# Fitting an antibody to a hydrophobic helix on Lcho_2556

How do you cover a greasy surface that has a charge sitting in it? This site on the UPF0434 protein Lcho_2556, from Leptothrix cholodnii, places leucines and methionine beside an arginine on a short helix flanked by loops. A binder must bury the hydrophobic side chains without leaving the charge or nearby backbone groups unpaired.

Target sequence: MDTRLMDLLVCPLCKGPLAHDHATHELVCKADRLAFPIRDGIAVMLESQARSIDQPAAESAPADLSS

Starting antibody Fv: VH: EVQLVESGGGLVQPGGSLRLSCAASGFTFSSDIMNWVRQAPGKGLEWVGEILPKGNSYTTHYAESVKGRFTISRDDSKNSLYLQMNSLKTEDTAVYYCARLKLRGGGRGGLSLRMGPWGQGTTVTVSS VL: DIVMTQTPLSLSVTPGQPASISCKSSQSLVFLGFKSFLNWVLQKPGQSPQRLIYEVSNRASGVPDRFSGSGSGTDFTLKISRVEAEDVGVYYCMQSVDLPTFGQGTKLEIK

Co-folded model of the target and the binder:
Amino acid sequence: MDTRLMDLLVCPLCKGPLAHDHATHELVCKADRLAFPIRDGIAVMLESQARSIDQPAAESAPADLSS
Amino acid sequence: EVQLVESGGGLVQPGGSLRLSCAASGFTFSSDIMNWVRQAPGKGLEWVGEILPKGNSYTTHYAESVKGRFTISRDDSKNSLYLQMNSLKTEDTAVYYCARLKLRGGGRGGLSLRMGPWGQGTTVTVSS
Amino acid sequence: DIVMTQTPLSLSVTPGQPASISCKSSQSLVFLGFKSFLNWVLQKPGQSPQRLIYEVSNRASGVPDRFSGSGSGTDFTLKISRVEAEDVGVYYCMQSVDLPTFGQGTKLEIK
């Protein structure tokens, strides 16, 4: 069950494949560099709720760091 | 509109082979999971197997009752689905339907998974 | 495999009266919080199967509003508010969360 349906899921942005990260409870789109959370067994497939896998400080502008 | 037409049914002896075809029109055949479903005389519907689209490597899955004997294939350029049935048994006697399972939709994860429409069916009789 | 169990297996209804069919799955049909992929299919006498309800409660095109579906998780119900003669046939629930499986069917007759 889980393998077949997991393999059929696509990224809401690019429609590319998603990888299930069991350690972080996330569905990862490698192409978009986004991780969509699974919260309480529910996949949150919204860009606004996705974590950037590259940049933990993407919203803190570099100017903040320079002060 | 959306149409599915099965063909190739007939009378065959146990141990024999048949190849069923299903011609599709009115939808993007290449984007959907296609299924074979059968119905033995006086019985309910039984799923036989599926074939996924090219984007999922044409992966196939089968009911245990037919594994190793039946092979599903598709030709997207002809909008056609096939069922090769080998080593037929009397319990394979049924009306065979092809059915679309719409894979993609606007929902979460891009999944729809709606079965239908169905073809009219083709009858396979396995009898000595 | 997910086993789908329907009750009753046969139903005889006076025209104009309601009918209700239960479908239970051997495991939850909820996948990652998505709507359950539970379908209802009708096979009228001498005809091929036709779509009736998809995703638990959505009527397929052309299906009268006297048909309604409800339920969640493992317990699902199809209701016909007022049975008409054209509603005779066999009703199947089926799931498409995993490899598709069907209930045994419920034969609806007019008495």
């Amino acid at each position: 069950m889980d393998t077949r349906l997991m393999d059929l899921l696509v990224c809401p942005l690019c429609k590319g494949p998603l990888a299930h990260d069991h350690a972080t409870h996330e569905l990862v789109c490698k192409a978009d560099r986004l991780a969509f959370p699974i919260r309480d067994g529910i996949a949150v497939m919204l860009e606004s709720q996705a974590r950037s896998i590259d940049q933990p400080a993407a919203e803190s502008a570099p100017a903040d760091l320079s002060s | 509109e959306v149409q599915l037409v099965e063909s190739g049914g007939g009378l065959v002896q146990p141990g024999g082979s048949l190849r069923l075809s299903c011609a599709a029109s009115g939808f993007t055949f290449s984007s959907d999971i296609m299924n074979w479903v059968r119905q033995a005389p006086g019985k309910g519907l039984e799923w036989v197997g599926e074939i996924l689209p090219k984007g999922n490597s044409y992966t196939t899955h089968y009911a245990e009752s037919v594994k190793g004997r039946f092979t599903i294939s598709r030709d997207d350029s002809k909008n056609s689905l096939y069922l090769q049935m080998n080593s037929l048994k009397t319990e394979d006697t049924a009306v065979y339907y092809c059915a679309r399972l719409k894979l993609r939709g606007g929902g979460r994860g891009g999944l729809s998974l709606r079965m239908g429409p169905w073809g009219q069916g083709t009858t396979v009789t396995v009898s000595s | 495999d997910i086993v789908m169990t329907q009750t009753p297996l046969s139903l005889s209804v006076t025209p104009g009266q309601p009918a209700s069919i239960s479908c239970k799955s051997s495991q939850s049909l909820v996948f990652l919080g998505f709507k359950s992929f539970l379908n209802w299919v009708l096979q009228k006498p001498g005809q091929s199967p036709q779509r009736l309800i998809y995703e638990v409660s959505n009527r397929a095109s052309g299906v009268p509003d006297r048909f309604s579906g409800s339920g969640s998780g493992t317990d699902f119900t199809l209701k016909i508010s007022r049975v008409e003669a054209e509603d005779v046939g066999v009703y199947y629930c089926m799931q498409s969360v995993d490899l598709p499986t069907f209930g045994q069917g419920t034969k609806l007759e007019i008495k």

All structures and outcomes here are computed rather than measured. Numbering runs sequentially along each chain. Binder residues carry VH or VL, and residues without a prefix belong to the target. Each variant is built on the best design so far and compared with it.

## The VL loops and the target's N-terminal end

VL V97Y enlarges a CDR-L3 valine that rests against M1 and L5. With this mutation, predicted association seems to hold, and the starting design stays. The tyrosine touches D2 and L5, and CDR-L1 gains contacts, but VH G109 loses its backbone hydrogen bond to V10. These changes may cancel.

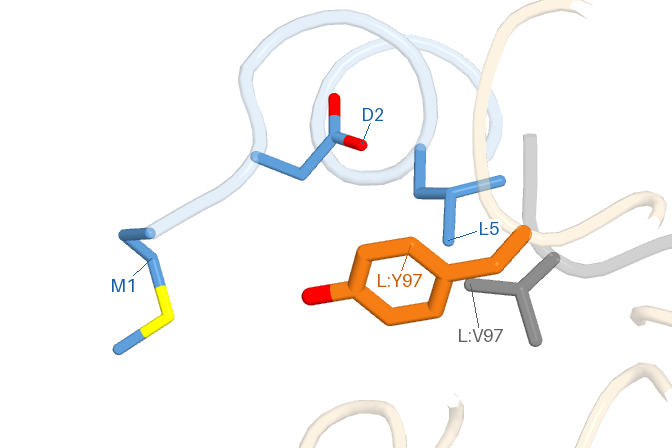
VL V97Y with M1, D2 and L5, showing the old side chain in gray, the new one in orange and target residues in blue. Here and below, any dashes link polar atoms that lie close in one sampled model; the description keeps to bonds found in a majority of the models.

VL Q27V replaces a CDR-L1 glutamine that has no lasting contact with the target. The bottom line is slightly poorer predicted binding, so glutamine stays. Valine makes no steady contact either, and the extra packing elsewhere does not explain the decline.

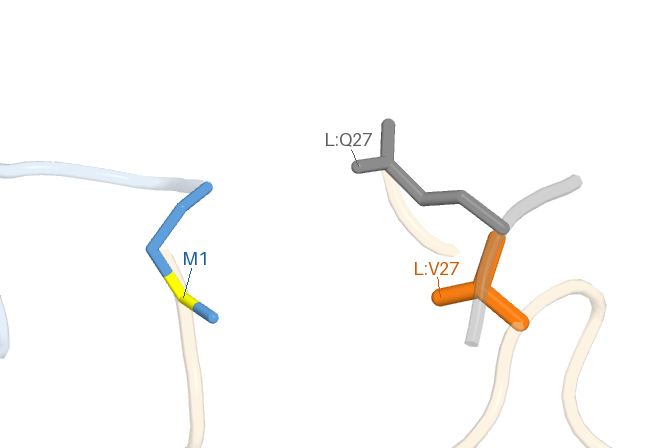
VL Q27V with target M1.

VL L32F alters a CDR-L1 leucine that lies against M6 and A43 and shares a backbone hydrogen bond with A43. The mutation seems to hurt modelled binding and is dropped. No reliable pose emerges; perhaps the rigid ring cannot fit while the backbones stay paired.

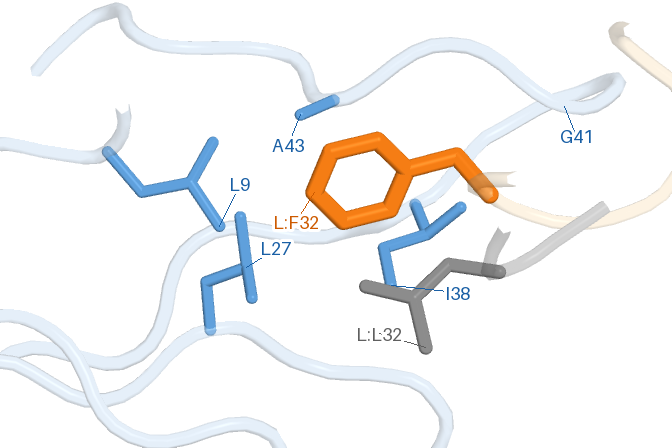
VL L32F with L9, I38 and A43, the old binder overlaid on the new pose.

VH N56Q + VH R104L + VL F31I spans three loops. VH N56 grazes D7 and L8, VH R104 touches V10 and hydrogen-bonds to the L8 backbone, and VL F31 covers L5, M6 and L9. Swapped into the best design so far, the set impairs predicted binding and is discarded. The pose is uncertain, and lost aromatic coverage is only one possible cause.

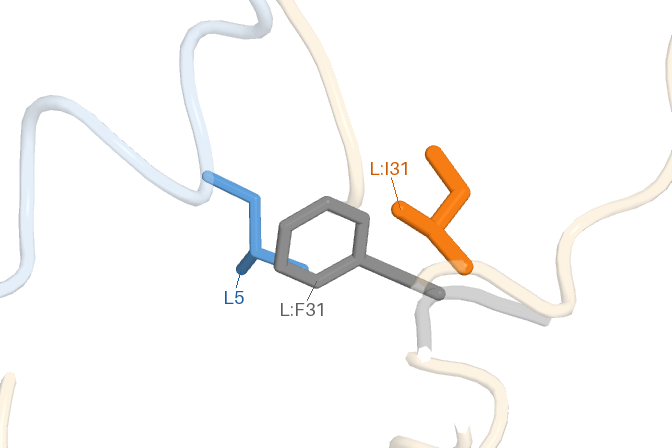
VL F31I with L5, the old binder overlaid on the new pose.

VL Q27L puts leucine in place of the same noncontacting CDR-L1 glutamine. When introduced, it has essentially no effect on predicted binding and is not kept. Leucine also stays off the target, while a new backbone bond from VL G33 to G41 may offset the one lost between VH G109 and V10.

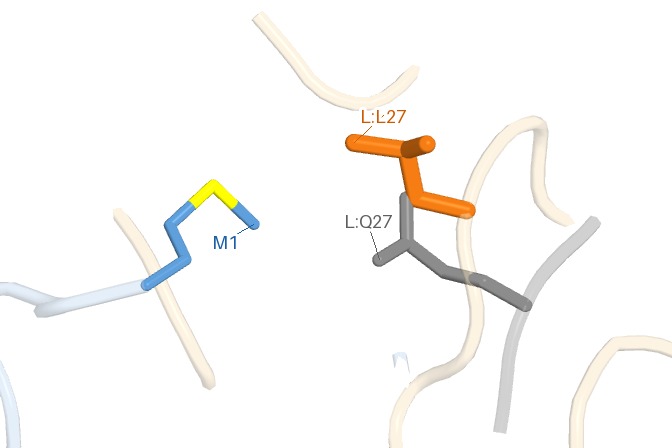
VL Q27L with target M1.

## Around the helix at R4, L5 and L8

VH L52F enlarges a CDR-H2 leucine that only brushes L8. With phenylalanine, predicted association seems to improve slightly, and this becomes the best design so far. The ring lies against both R4 and L8, and the VL S96 backbone gains a hydrogen bond to R4. The larger side chain probably fills space that leucine leaves open.

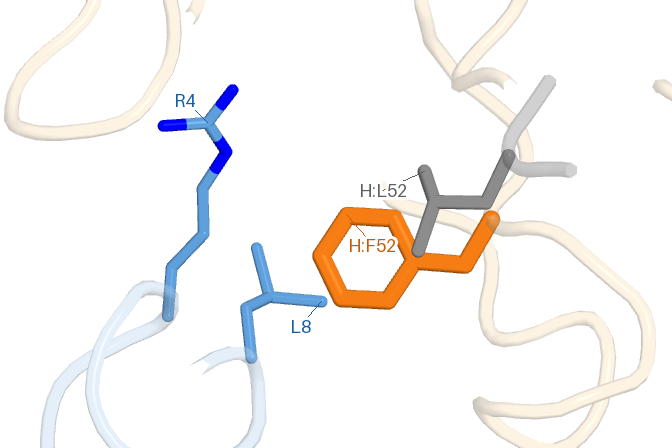
VH L52F with R4 and L8.

VH G109L adds a side chain to a CDR-H3 glycine whose backbone pairs with that of V10. On balance, computed binding is unaffected, and glycine stays. Leucine reaches L9, but the backbone bond disappears and VL F34 leaves L9, suggesting an even trade.

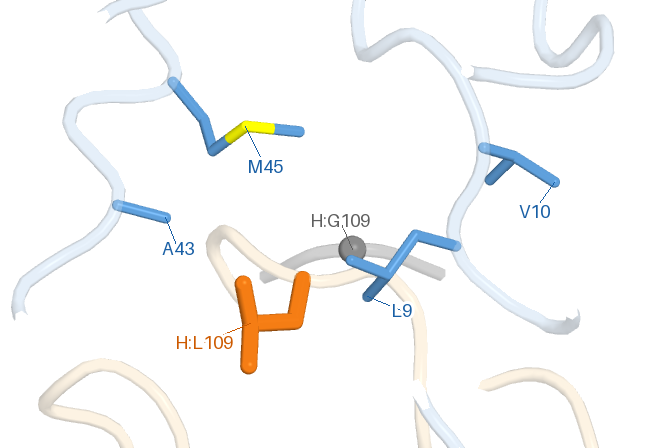
VH G109L with L9, V10, A43 and M45.

VL V97Y returns, now alongside VH F52, where the valine only skims R4 and L5. Here it seems to hurt predicted binding and is rejected. There is no dependable pose to explain why, but the effect of tyrosine appears to depend on the rest of the binder.

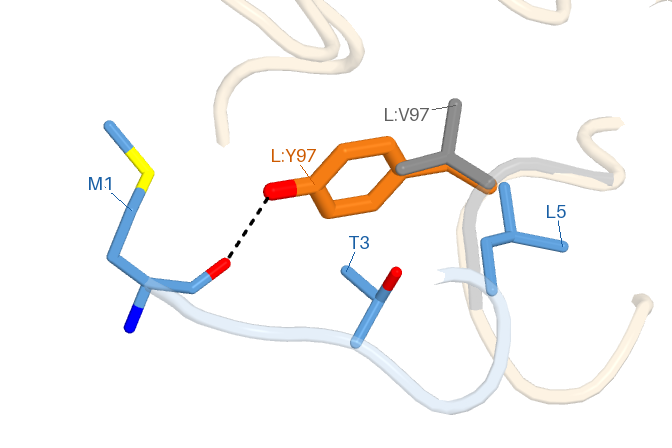
VL V97Y with M1, T3 and L5, the old binder overlaid on the new pose.

VH L113Y changes a CDR-H3 leucine that contacts L5. Placed in the best design so far, it impairs modelled binding, so leucine remains. The complex cannot be placed with confidence; a bulky ring with a hydroxyl may suit this hydrophobic spot poorly.

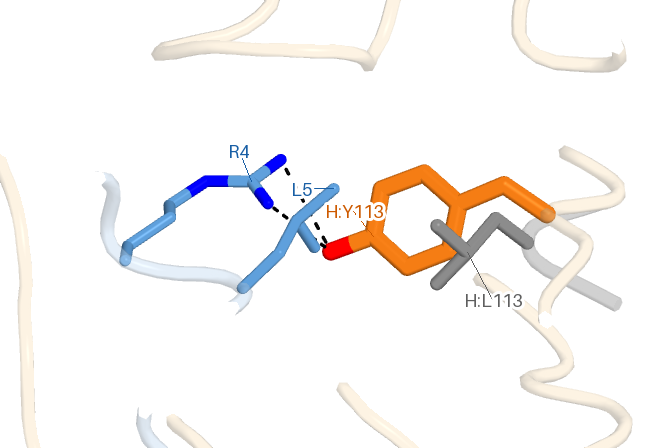
VH L113Y with R4 and L5, the old binder overlaid on the new pose.

VH G110F + VL S96R + VL P100W enlarges three small residues. VH G110 brushes V10, the VL S96 backbone bonds to R4, and VL P100 grazes R4. Introduced together, they impair predicted binding and are dropped. No clear pose results. Crowding, or a positive charge beside R4, could be responsible.

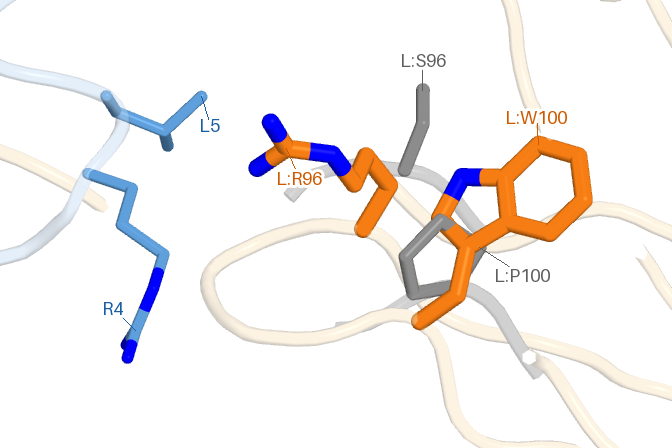
VL S96R + VL P100W with R4 and L5.

## CDR-H3 and the V10 loop

VH G105Y + VH R108L + VL V97Y changes loosely engaged positions. VH G105 has no stable contact, VH R108 skims I42, A43 and M45, and VL V97 skims R4 and L5. With these mutations, predicted association seems to deteriorate, and the variant is set aside. VH Y105 takes over from VH R104 at V10 and the L8 backbone, VH L108 meets I42, and VL Y97 meets M1 and T3. VH L113 loses L5, which may contribute, although the contacts offer no clear explanation.

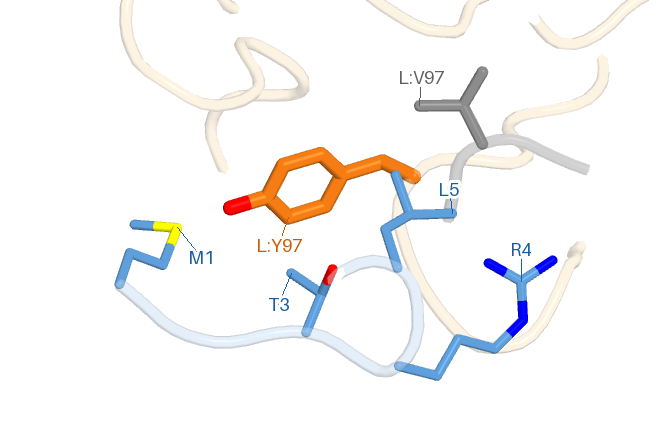
VL V97Y with M1, T3, R4 and L5.

VH L103I + VH G105Y + VH R108L combines the same two CDR-H3 mutations with a change to a leucine that touches L8. The result is improved predicted binding, and all three are carried forward. VH I103 keeps L8, VH L108 reaches P12, and VH Y105 covers L8 and V10 while hydrogen-bonding to the L8 backbone, again displacing VH R104. VL L32 also gains I38, and CDR-L3 engages T3.

Tyrosine plausibly suits this spot because it offers both a hydrophobic ring and a hydrogen bond. It makes those same contacts in the previous variant, however, so keeping VL V97 or adding VH I103 may be what separates the outcomes.

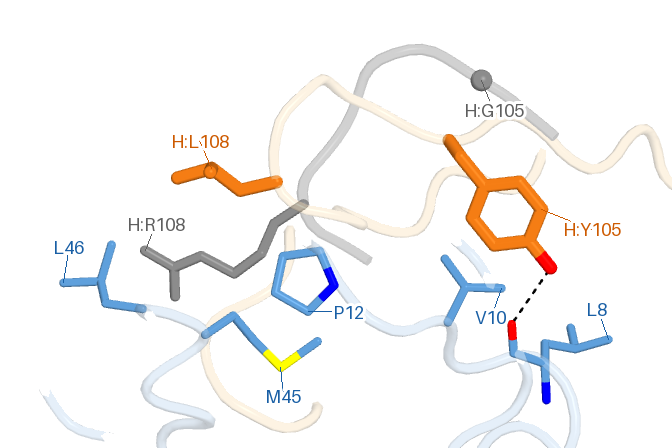
VH G105Y + VH R108L with L8, V10, P12, M45 and L46, the old binder overlaid on the new pose.

VH K102S + VH Y105G + VL S96A replaces a lysine with no steady contact, the tyrosine on L8 and V10, and the serine whose backbone bonds to R4. The combination seems to hurt computed binding and is not kept. VL A96 preserves the backbone bond, but neither VH S102 nor VH G105 engages the target. Losing the tyrosine is a likely cause, though it is not isolated here.

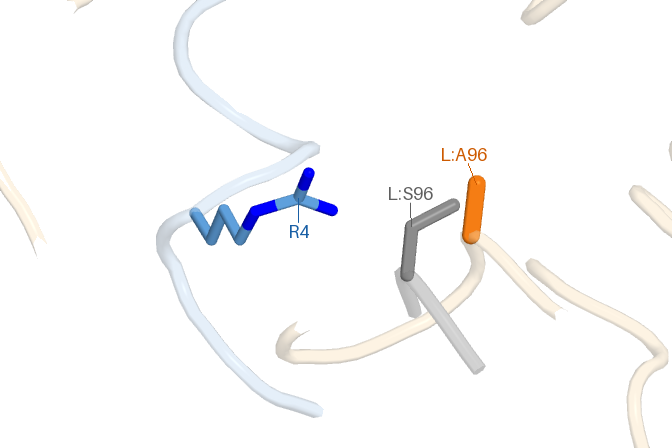
VL S96A with target R4.

VH R104L + VH G107A + VL V97Y alters the now disengaged arginine, a glycine that brushes K15, and the valine that touches M1 and bonds to T3 through its backbone. Swapped in, the set leaves predicted binding about the same and is not adopted. VH L104 stays off the target, VH A107 grazes P12 and K15, and VL Y97 keeps the T3 bond, so the central contacts probably change little.

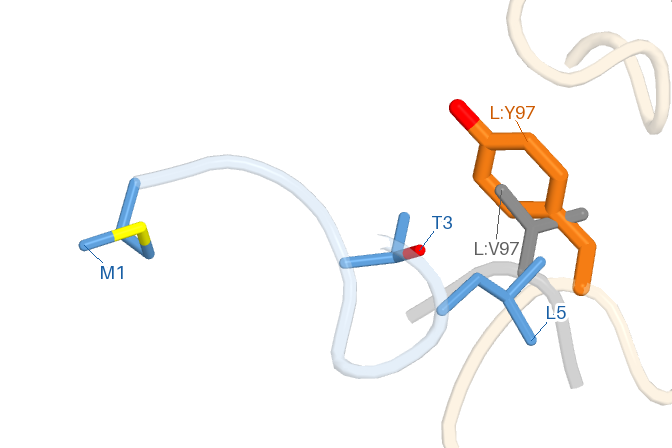
VL V97Y with M1, T3 and L5.

## CDR-H2 and the VL side of the helix

VH D32F + VH F52L + VL L99P changes a noncontacting CDR-H1 aspartate, the ring on R4 and L8, and a leucine that just reaches R4. With these mutations, predicted association seems to deteriorate sharply, and they are rejected. The binder shifts: VH L52 meets D7 and L8, VL P99 meets D2 and R4, and VH F32 finds no partner. VH Y105 loses its hydrogen bond and VH L111 leaves L8, so a disturbed grip on L8 may underlie the loss.

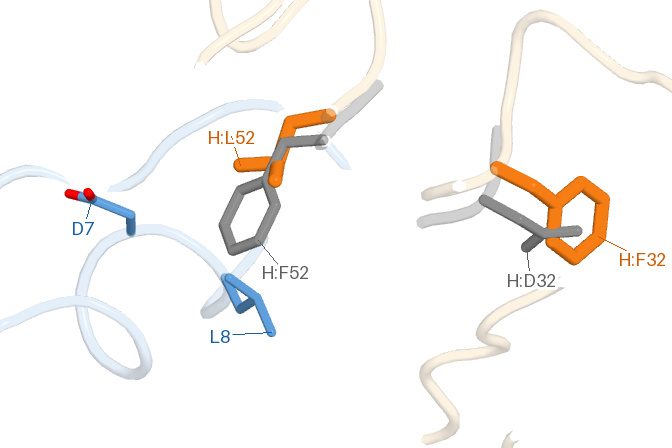
VH D32F + VH F52L with D7 and L8, the old binder overlaid on the new pose.

VH G55R gives a long, charged side chain to a CDR-H2 glycine without steady contacts. The upshot is improved predicted binding, and the mutation is kept. Arginine only brushes V10 and K15, too little to explain the gain.

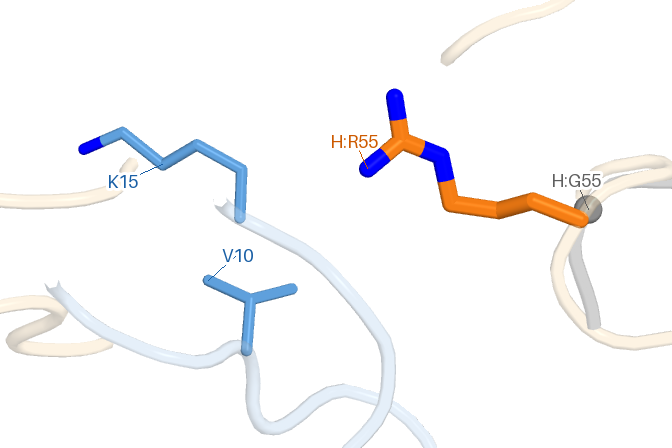
VH G55R with V10 and K15.

VH N56Y + VH L111V + VL L32I changes engaged residues. VH N56 hydrogen-bonds to the D7 backbone, VH L111 touches L8, and VL L32 sits among M6, I38 and A43, pairing with the A43 backbone. The set seems to hurt modelled binding severely and is discarded. No trustworthy pose remains. The bulky tyrosine, or side chains that branch closer to the backbone, might spoil the fit.

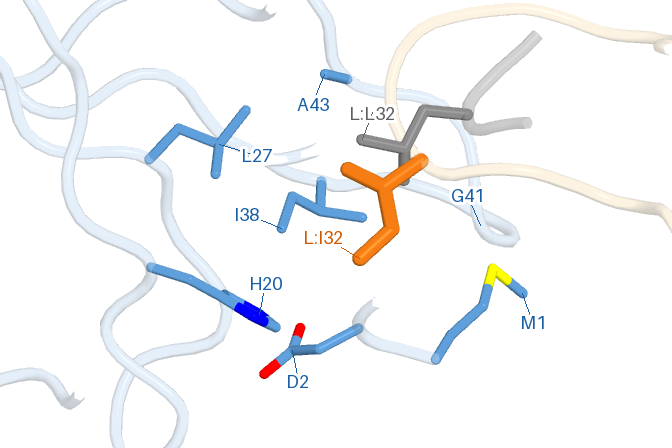
VL L32I with target residues including L27, I38, G41 and A43.

VL V97Y is now made alone in the design carrying VH R55, where the valine's backbone bonds to T3. Introduced here, it greatly impairs predicted binding, and valine stays. Tyrosine touches M1 and T3, and its backbone bonds to T3 and R4, but VL L32 loses M6. That loss may matter, yet with contacts also gained elsewhere, the size of the decline is unexplained.

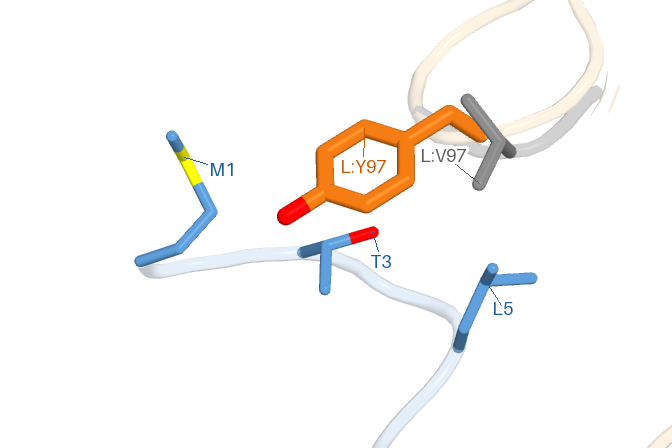
VL V97Y with M1, T3 and L5.

## What the site asks of a binder

The best design overall carries VH L52F + VH G55R + VH L103I + VH G105Y + VH R108L. Its predicted binding is far better than that of the starting design, and its interface is modelled with moderate confidence.

Final sequence: VH: EVQLVESGGGLVQPGGSLRLSCAASGFTFSSDIMNWVRQAPGKGLEWVGEIFPKRNSYTTHYAESVKGRFTISRDDSKNSLYLQMNSLKTEDTAVYYCARLKIRYGGLGGLSLRMGPWGQGTTVTVSS VL: DIVMTQTPLSLSVTPGQPASISCKSSQSLVFLGFKSFLNWVLQKPGQSPQRLIYEVSNRASGVPDRFSGSGSGTDFTLKISRVEAEDVGVYYCMQSVDLPTFGQGTKLEIK

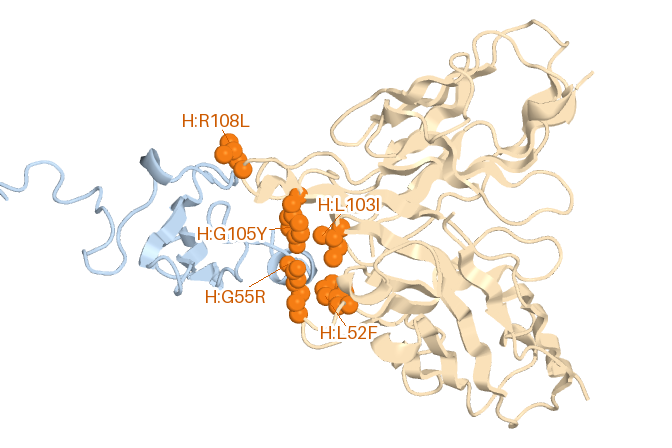
The final complex, with the target in pale blue, the binder in pale orange and side chains that differ from the start as orange spheres.

The predictions favor surrounding L8 with hydrophobic side chains: aromatic rings at VH F52 and VH Y105, supported by the aliphatic VH I33 and VH L111. Hydrogen bonds from VH N56 and VH Y105 satisfy the nearby target backbone. VH I103 and VH L108, the latter against L46 in the final model, are supported only as a group with VH Y105. Arginine at VH 55 is favored for reasons that remain unclear.

On the VL side, the favored design keeps VL F31 over L5, M6 and L9, VL F37 on L5, and VL L32 against M6, I38 and A43. R4 is met by a salt bridge from VH E50 and by hydrogen bonds from the backbones of VL S96 and VL D98.

The predictions argue against phenylalanine at VL 32, tyrosine at VH 113, and, more tentatively, added bulk and positive charge in CDR-L3 beside R4. They also favor keeping valine at VL 97, since variants with tyrosine there range from unchanged to far worse, even when they gain contacts.